# Mutations in a nanobody designed against a PIN-family toxin

Target, a putative PIN-family toxin component of a toxin-antitoxin system from a Gemmatimonadota bacterium: MSTDRVPRLVLDTNLFVGWIFRPQAPAPARILRDWSAGRLRVCTSPAVLREVRATLGRLPATALRRDVIFELLENPDVTEVLEEVADSGWRCADPEDDKFLHLALAAEADALLTSDRALLAVHDFPVPVLKSGQWLRESRRRTE

Starting nanobody (VHH): EVQLVESGGGLVQAGGSLRLSCVASGITIRNSLLAWYRQPPGNERDWVATIFRRIIAYADSVKGRFTVSRDNAKNTLYLQMNSLEPEDTATYYCWDFFDAIWGQGTLVTVSS

The predicted pose of the binder on its target:
């Protein structure tokens, strides 16, 4: 049994959208599995939750998968909500995404998972910004 | 490795009942997004029911007649099928969304 605490992750809203529309995609599905099992902890904030609710609330015909995501987000055993997130001073090319940078620092996240080019392009950010597949490959190396 | 094994299928008269089981290994069903699907002869697989923690949903065609449940201690998913109709004849599969894994299936035949 590892003596390290579980990884702390911040997830881009589009990871959820991607899974809802393509639930067979292996990387997002594996992230949700590990999250559900408590092998990772998701950190979020009221600002991020408002975006998730607005974005997922507009999706037709996928209510069950949307409900699964909210069940996980609302489960304090696997999700931490940081009620106060300071402006970190970090910015990306899309200002609507700055909140993920602020959150990742406030949460002391081990990674921010996204496929968004604006977030991936932020140079020298102290928290790794990775695609889901990259996170999974790097996590697997640690168990050799 | 993740493995799902269905059982409990068989021949039953219309109006009868059956309970299907899906035993999982390599995963803990308590934290899994699991579903029952069925494939009528010569047709595509149709969704039947899904369970995730307290969230349960059913296809309209089975509401009120079928109940999905699980026993976390036995790591087993169940489908209780009541008031069976000939149209329920199919191979029934359990499915794990997170691992993208099917079971081998169990055949249910409902005779009139």
């Amino acid at each position: 049994m590892s003596t390290d605490r579980v990884p702390r992750l911040v997830l881009d809203t589009n990871l959820f959208v991607g899974w809802i529309f393509r639930p067979q995609a292996p990387a997002p599905a594996r992230i949700l599995r590990d999250w559900s099992a408590g092998r990772l902890r998701v950190c979020t904030s009221p600002a991020v939750l408002r975006e998730v609710r607005a974005t997922l609330g507009r999706l037709p015909a996928t209510a069950l998968r949307r409900d699964v995501i909210f069940e996980l987000l609302e489960n304090p055993d696997v999700t931490e909500v940081l009620e106060e997130v300071a402006d970190s001073g970090w910015r990306c090319a899309d200002p609507e995404d700055d909140k993920f940078l602020h959150l990742a620092l406030a949460a002391e996240a081990d990674a921010l998972l996204t496929s968004d080019r604006a977030l991936l392009a932020v140079h020298d950010f102290p928290v790794p910004v990775l695609k889901s597949g990259q996170w999974l490959r790097e996590s697997r190396r640690r168990t050799e | 490795e993740v493995q799902l094994v269905e059982s409990g299928g068989g021949l039953v008269q219309a109006g009868g009942s059956l309970r299907l089981s899906c035993v999982a290994s390599g995963i803990t069903i308590r934290n899994s997004l699991l579903a029952w699907y069925r494939q009528p002869p010569g047709n595509e697989r149709d969704w039947v029911a899904t369970i995730f923690r307290r969230i349960i949903a059913y296809a309209d065609s089975v509401k009120g007649r079928f109940t999905v449940s699980r026993d976390n201690a036995k790591n087993t998913l169940y489908l209780q099928m009541n008031s069976l109709e000939p149209e329920d004849t199919a191979t029934y599969y359990c499915w794990d969304f997170f691992d993208a894994i099917w079971g081998q299936g169990t055949l249910v035949t409902v005779s009139s």

The site is mostly helical. It spans target W19, the stretch from P26 to A37 and the stretch from L64 to L72, with P23 and Q24 in an adjoining loop. Residues are numbered sequentially along each chain, not by an antibody scheme.

In the starting design, the nanobody's CDR1 places N31 against target S36 and A37, and L33 against W19 and V68. CDR2 covers the L64 to L72 stretch with T50, F52, R53, R54 and I55, and both arginines form salt bridges with target E71. In CDR3, F97 meets target P23, F98 lies against W19, L32 and R33, and D99 pairs with R33.

All structures and binding changes here are computed predictions, not measurements. Each variant is built on and compared with the incumbent, the best design so far. Mutations always refer to the nanobody.

## F52Y

The CDR2 mutation F52Y makes predicted binding much weaker. In the incumbent, the F52 ring rests against target S36, V68, E71 and L72, whereas the tyrosine variant cannot be placed reliably on the target. Tyrosine adds only a hydroxyl, so one inference is that this partly nonpolar pocket has no room or hydrogen-bond partner for it. The starting design remains the incumbent.

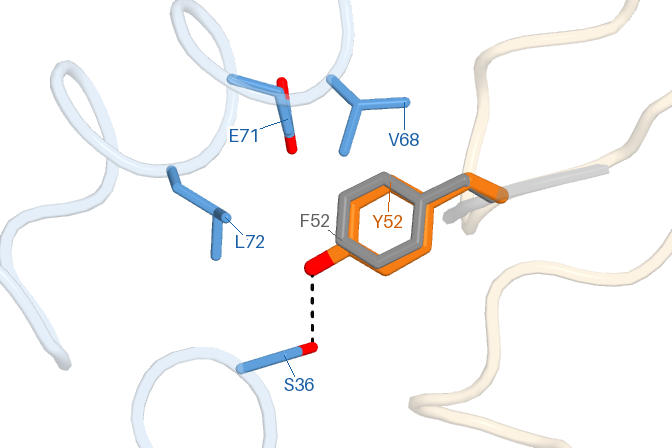
F52Y is shown with target S36, V68, E71 and L72, with the old side chain in gray, the new one in orange and target residues in blue. Here and below, any dashes link polar atoms that lie close in one sampled model; only those that persist from model to model count as bonds in the text.

## A57P and F98Y

Combining A57P in CDR2 with F98Y in CDR3 gives a large predicted loss. Nanobody A57 only grazes target L64, while F98 lies against W19, L32 and R33. The variant has no dependable binding geometry. Proline could distort the backbone, or the new hydroxyl could sit poorly in a largely nonpolar setting, and the two effects cannot be separated. Neither mutation is kept.

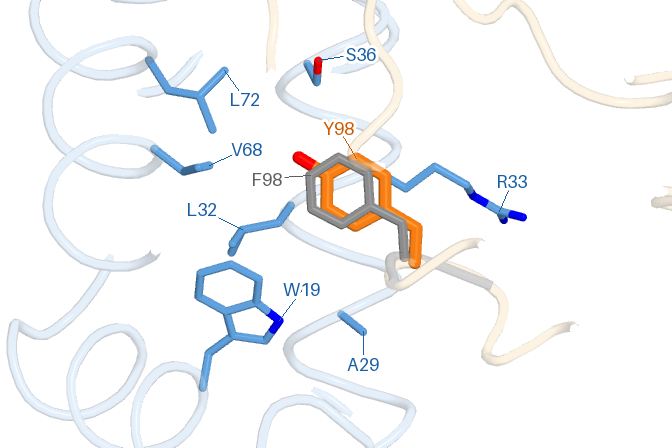
F98Y is shown with the variant overlaid on the earlier design's pose, near target W19, L32, R33 and S36.

## N31D

N31D, in CDR1, outperforms the incumbent in silico. Aspartate keeps the asparagine's backbone hydrogen bond to target S36 and its contacts with S36 and A37. The visible change is at nanobody R53, which gives up its salt bridge with target E71 and gains a hydrogen bond to the S36 backbone. A negative charge of unchanged size may suit this arginine-rich part of the target, although D31 forms no salt bridge itself. N31D is carried forward.

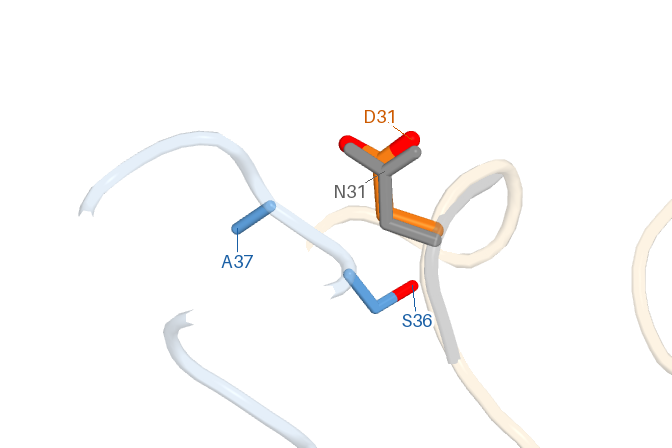
N31D is shown beside target S36 and A37.

## F52N

F52N is computed to be strongly unfavorable. The ring that meets target S36, V68, E71 and L72 becomes a small polar amide, and the modelled complex is no longer well defined. Asparagine probably leaves the valine and leucine poorly covered. Together with F52Y, this suggests a pocket sensitive to both shape and polarity. F52 stays.

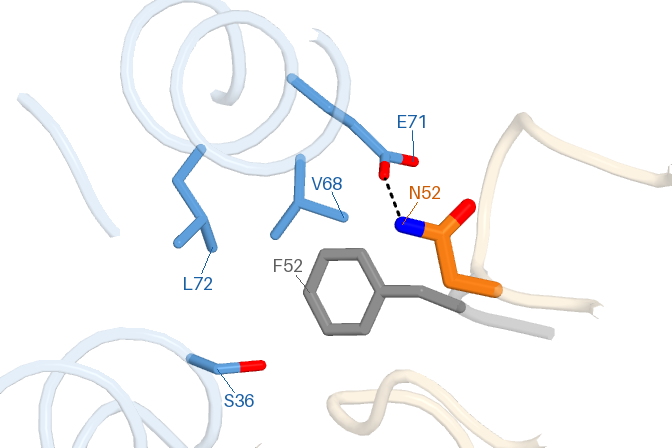
F52N is shown with target S36, V68, E71 and L72.

## F98W

With F98W, predicted binding is essentially unchanged. Tryptophan preserves the phenylalanine's contacts with target W19, L32 and R33 and adds a hydrogen bond to S36, while nanobody D99 loses its close packing against R33. The position evidently accommodates a larger aromatic side chain, but the extra hydrogen bond brings no net benefit. The incumbent keeps F98.

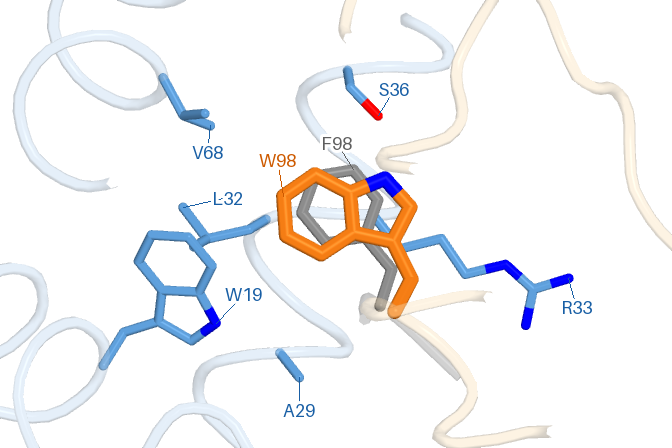
F98W is shown among target W19, L32, R33 and S36.

## R53P and F98V

The pair R53P and F98V underperforms the incumbent by a wide margin in silico. Before mutation, nanobody R53 hydrogen-bonds to the backbone of target S36 and lies along E71, and F98 covers W19, L32 and R33. No trustworthy pose emerges afterward. Proline lacks arginine's reach and hydrogen-bond donors, and valine is much smaller than phenylalanine, so either could be responsible. Both are discarded.

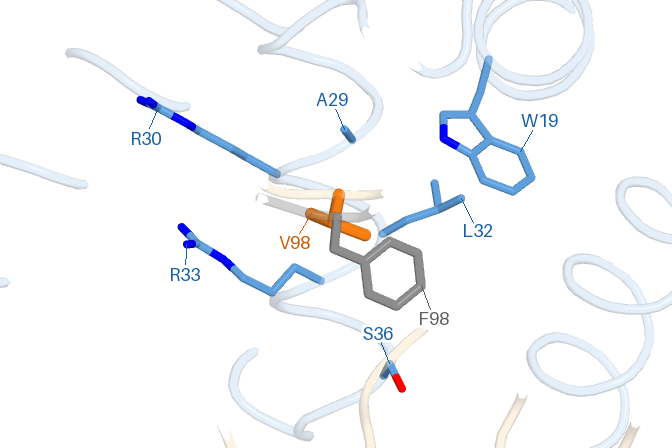
F98V is shown with the variant overlaid on the earlier design's pose, near target W19, L32, R33 and S36.

## R53K

R53K yields a predicted gain. Like the arginine, lysine hydrogen-bonds to the backbone of target S36 and rests against E71, so the contacts do not explain the difference. It retains a positive charge near the acidic E71, and its smaller tip may simply fit more easily. The incumbent now carries N31D and R53K.

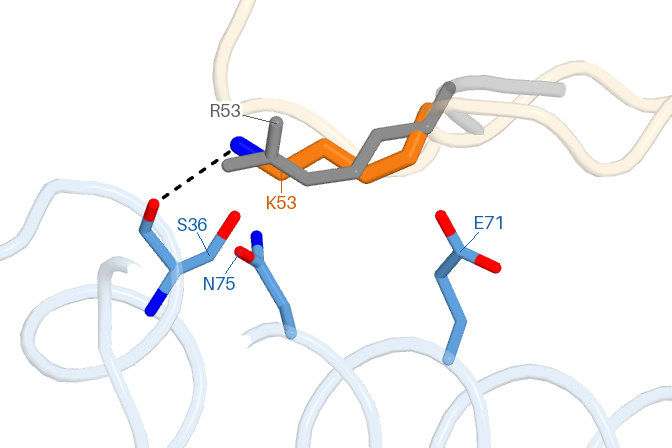
R53K is shown with target S36, E71 and N75.

## D31E and K53Q

Predicted binding is much weaker when D31E and K53Q are introduced together. E31 retains the aspartate's interactions with target S36 and A37, reaches R33 and forms a salt bridge with R39. Q53 still meets E71 and hydrogen-bonds to S36, where lysine bonded to the backbone.

The added contacts therefore give no account of the loss. Removing a positive charge near E71 or lengthening residue 31 may carry a cost, but neither is tested alone. D31 and K53 are retained.

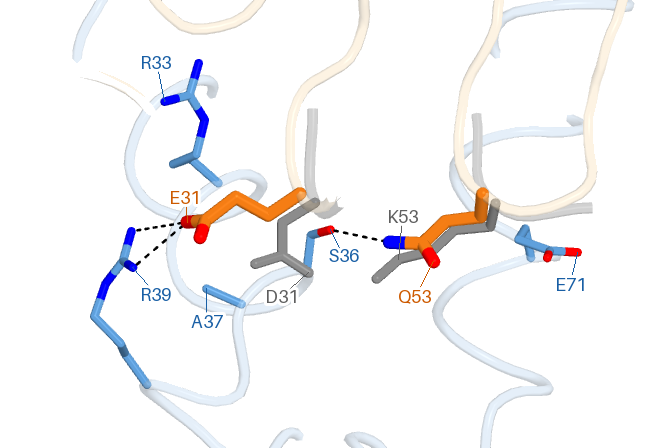
D31E and K53Q are shown with target R33, S36, A37, R39 and E71.

## F98M and A100E

Two CDR3 mutations, F98M and A100E, together produce a large predicted loss. In the incumbent, F98 meets target W19, L32 and R33, and A100 touches Q24. The variant's placement is too uncertain to assign contacts. Methionine gives up a flat, rigid ring, and glutamate brings charge to an uncharged loop, so both are plausible causes. The incumbent is unchanged.

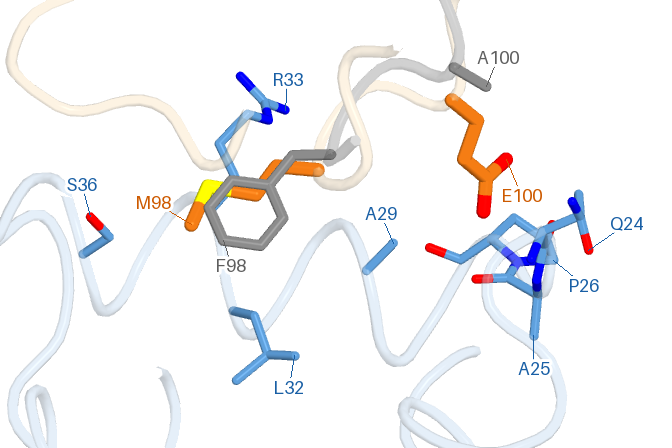
F98M and A100E are shown near target Q24, P26, L32 and R33.

## L33V

The CDR1 mutation L33V is computed to be highly unfavorable. Leucine spans target W19 and V68, whereas the shorter valine touches only V68. Both side chains are hydrophobic, so the loss most likely reflects reach and shape, with the tryptophan left less covered. L33 stays.

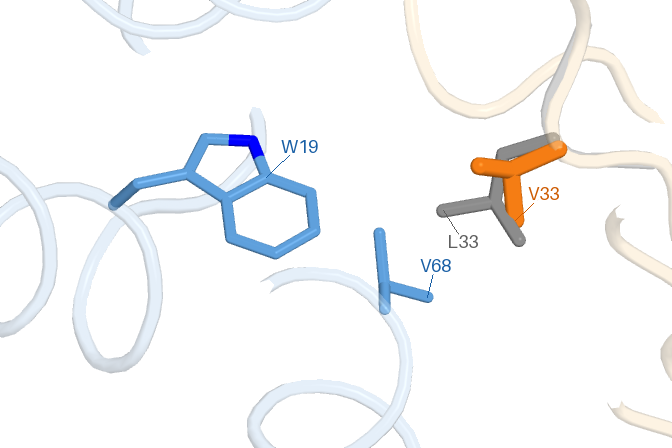
L33V is shown with target W19 and V68.

## F52I and F98L

A variant carrying F52I and F98L falls far short of the incumbent in silico. It removes both the ring against target S36, V68, E71 and L72 and the ring against W19, L32 and R33, and its binding mode is unresolved. The replacements are nonpolar, which suggests that hydrophobicity alone is insufficient at one or both positions. Neither is adopted.

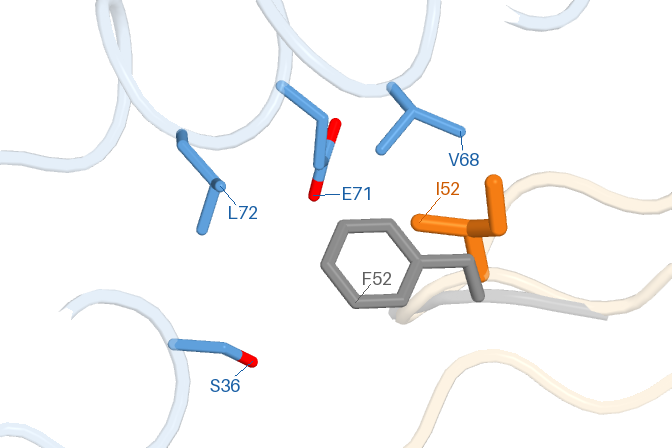
F52I is shown with the variant overlaid on the earlier design's pose, beside target S36, V68, E71 and L72.

## I29V and A100L

I29V in CDR1 and A100L in CDR3 together make predicted binding stronger. Residue 29 has no stable target contact before or after. At position 100, alanine touches only target Q24, while leucine also reaches P26. Elsewhere, nanobody K53 loses its hydrogen bond to the S36 backbone, and F98 loses contact with target W19.

Nonpolar contact with the proline ring is a plausible source of the gain, but an indirect effect of I29V cannot be excluded. Both mutations join the incumbent.

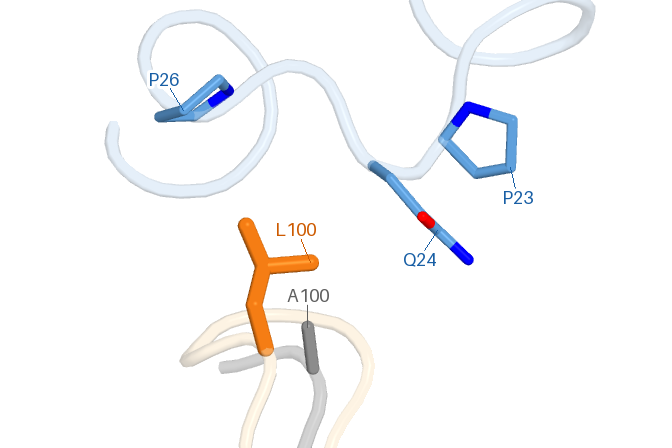
A100L is shown with target P23, Q24 and P26.

## L100W

L100W is computed to be about neutral. Tryptophan keeps the contact with target Q24 but exchanges P26 for P23. Nanobody K53 regains its hydrogen bond to the S36 backbone, R54 gains a backbone hydrogen bond with target E71, and D99 again lies against R33. Contact with P26 is thus dispensable here, perhaps because the other proline offers a similar nonpolar surface. With no advantage to the change, L100 is retained.

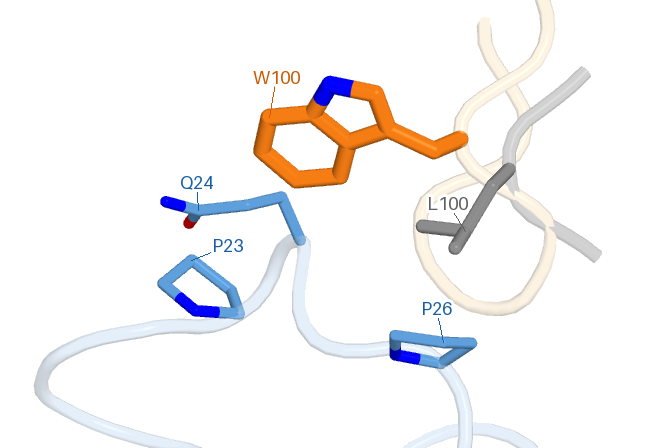
L100W is shown with target P23, Q24 and P26.

## L33I and L100Y

Pairing L33I with L100Y leads to a large predicted loss. Isoleucine still contacts target W19 and V68, while tyrosine keeps Q24 but loses P26. The hydrogen bonds from nanobody K53 to target S36 and from R54 to E71 appear here too. Isoleucine's branching near the backbone, shared with valine, may fit poorly at position 33, or the missing proline contact may matter. The blame cannot be divided, and neither mutation is kept.

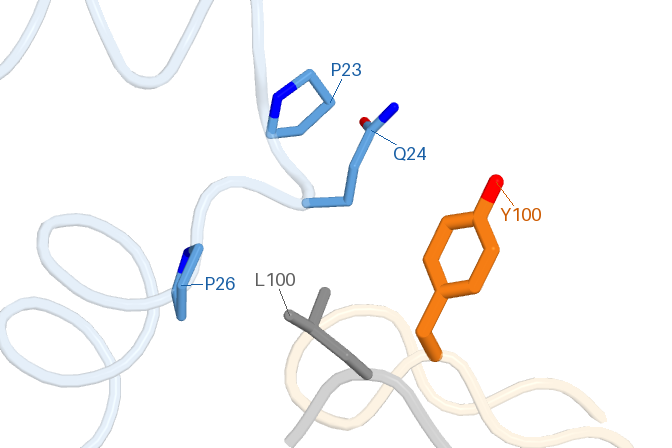
L100Y is shown with target P23, Q24 and P26.

## L100N

L100N underperforms the incumbent in silico. Asparagine touches target Q24 but neither proline. Nanobody K53, R54 and D99 gain the same interactions as with L100W, yet these do not prevent a loss. The comparison suggests that position 100 benefits from a nonpolar side chain that reaches P23 or P26. L100 stays.

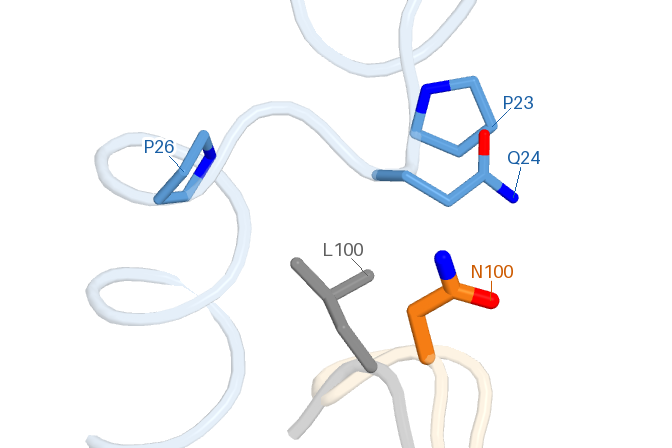
L100N is shown with target P23, Q24 and P26.

## S32A and F97Q

S32A in CDR1 with F97Q in CDR3 is computed to be favorable. Residue 32 makes no persistent target contact in either form. In the incumbent, F97 only brushes target P23 and A29, whereas glutamine hydrogen-bonds to the P23 backbone. Nanobody K53 also recovers its bond to the S36 backbone.

An amide can donate to a loop carbonyl, which may be worth more than a loosely placed ring. S32A could also contribute by altering CDR1, so the gain belongs to the pair. Both are carried forward.

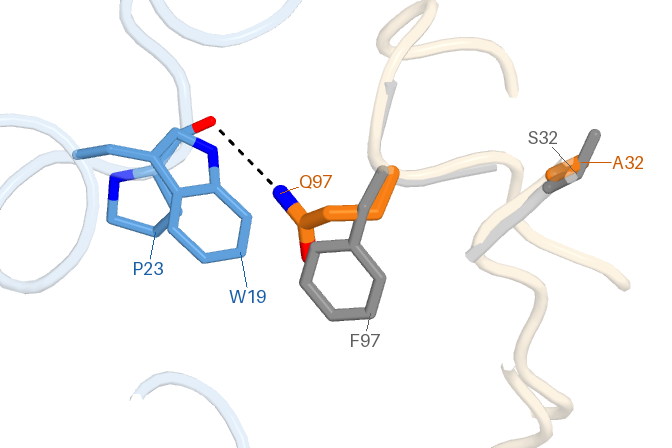
F97Q and S32A are shown with target W19 and P23.

## F52T and R54T

With F52T and R54T, both in CDR2, predicted binding is far weaker. The incumbent's F52 meets target S36, V68, E71 and L72, and R54 forms a salt bridge with E71. Threonine can supply neither the ring nor the charge, and the variant has no credible pose. The result agrees with the other F52 substitutions but does not isolate the role of R54. The incumbent stands.

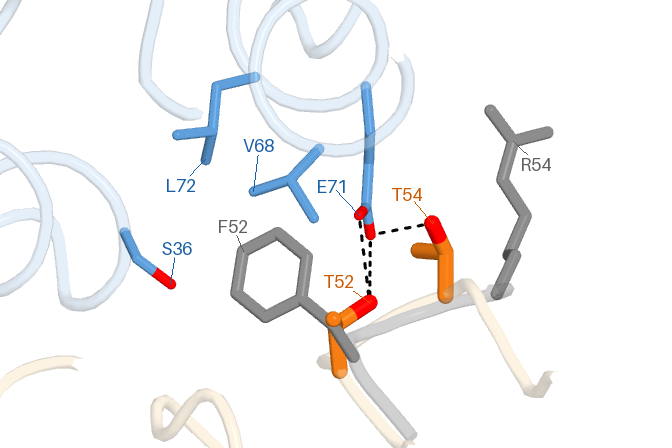
F52T and R54T are shown with target S36, V68, E71 and L72.

## Final design

The best design carries I29V, N31D, S32A, R53K, F97Q and A100L. Its predicted binding is much stronger than that of the starting nanobody, and its interface is modelled with confidence.

Final sequence: EVQLVESGGGLVQAGGSLRLSCVASGITVRDALLAWYRQPPGNERDWVATIFKRIIAYADSVKGRFTVSRDNAKNTLYLQMNSLEPEDTATYYCWDQFDLIWGQGTLVTVSS

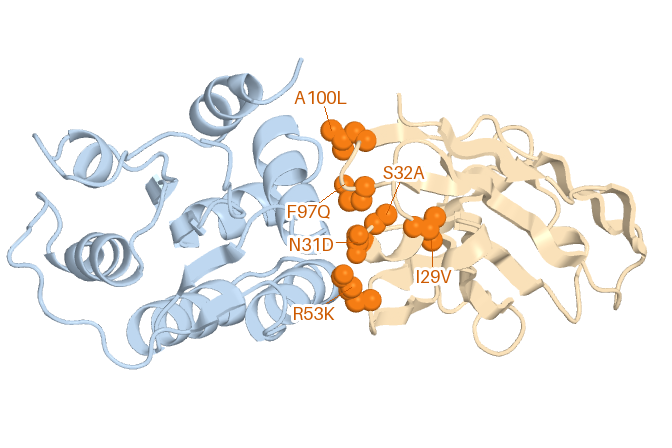
The whole final complex is shown with the target in pale blue, the nanobody in pale orange and side chains that differ from the start as orange spheres.

## What the predictions favor for this target

The predictions favor a closely fitted hydrophobic core. Nanobody position 52 prefers phenylalanine against target V68 and L72, and position 33 prefers leucine spanning W19 and V68. Position 98 accepts phenylalanine or tryptophan against target L32 and R33. Its other replacements all fare badly, but only in combination with a second mutation.

Around this core, the favored residues are aspartate at 31, beside target S36 and A37, and lysine at 53, between S36 and E71. Nanobody R54 and D99 keep salt bridges with target E71 and R33, respectively, though neither is tested alone. Toward the target's loop, the predictions support a sizable nonpolar residue at 100 and glutamine at 97 for the P23 backbone. L100 and Q97 each enter alongside a CDR1 mutation that makes no steady contact, so their credit is shared.

The changes to avoid are replacing F52, even with tyrosine, shortening L33 and placing a small polar residue at 100. Extra hydrogen bonds or salt bridges do not by themselves ensure stronger predicted binding.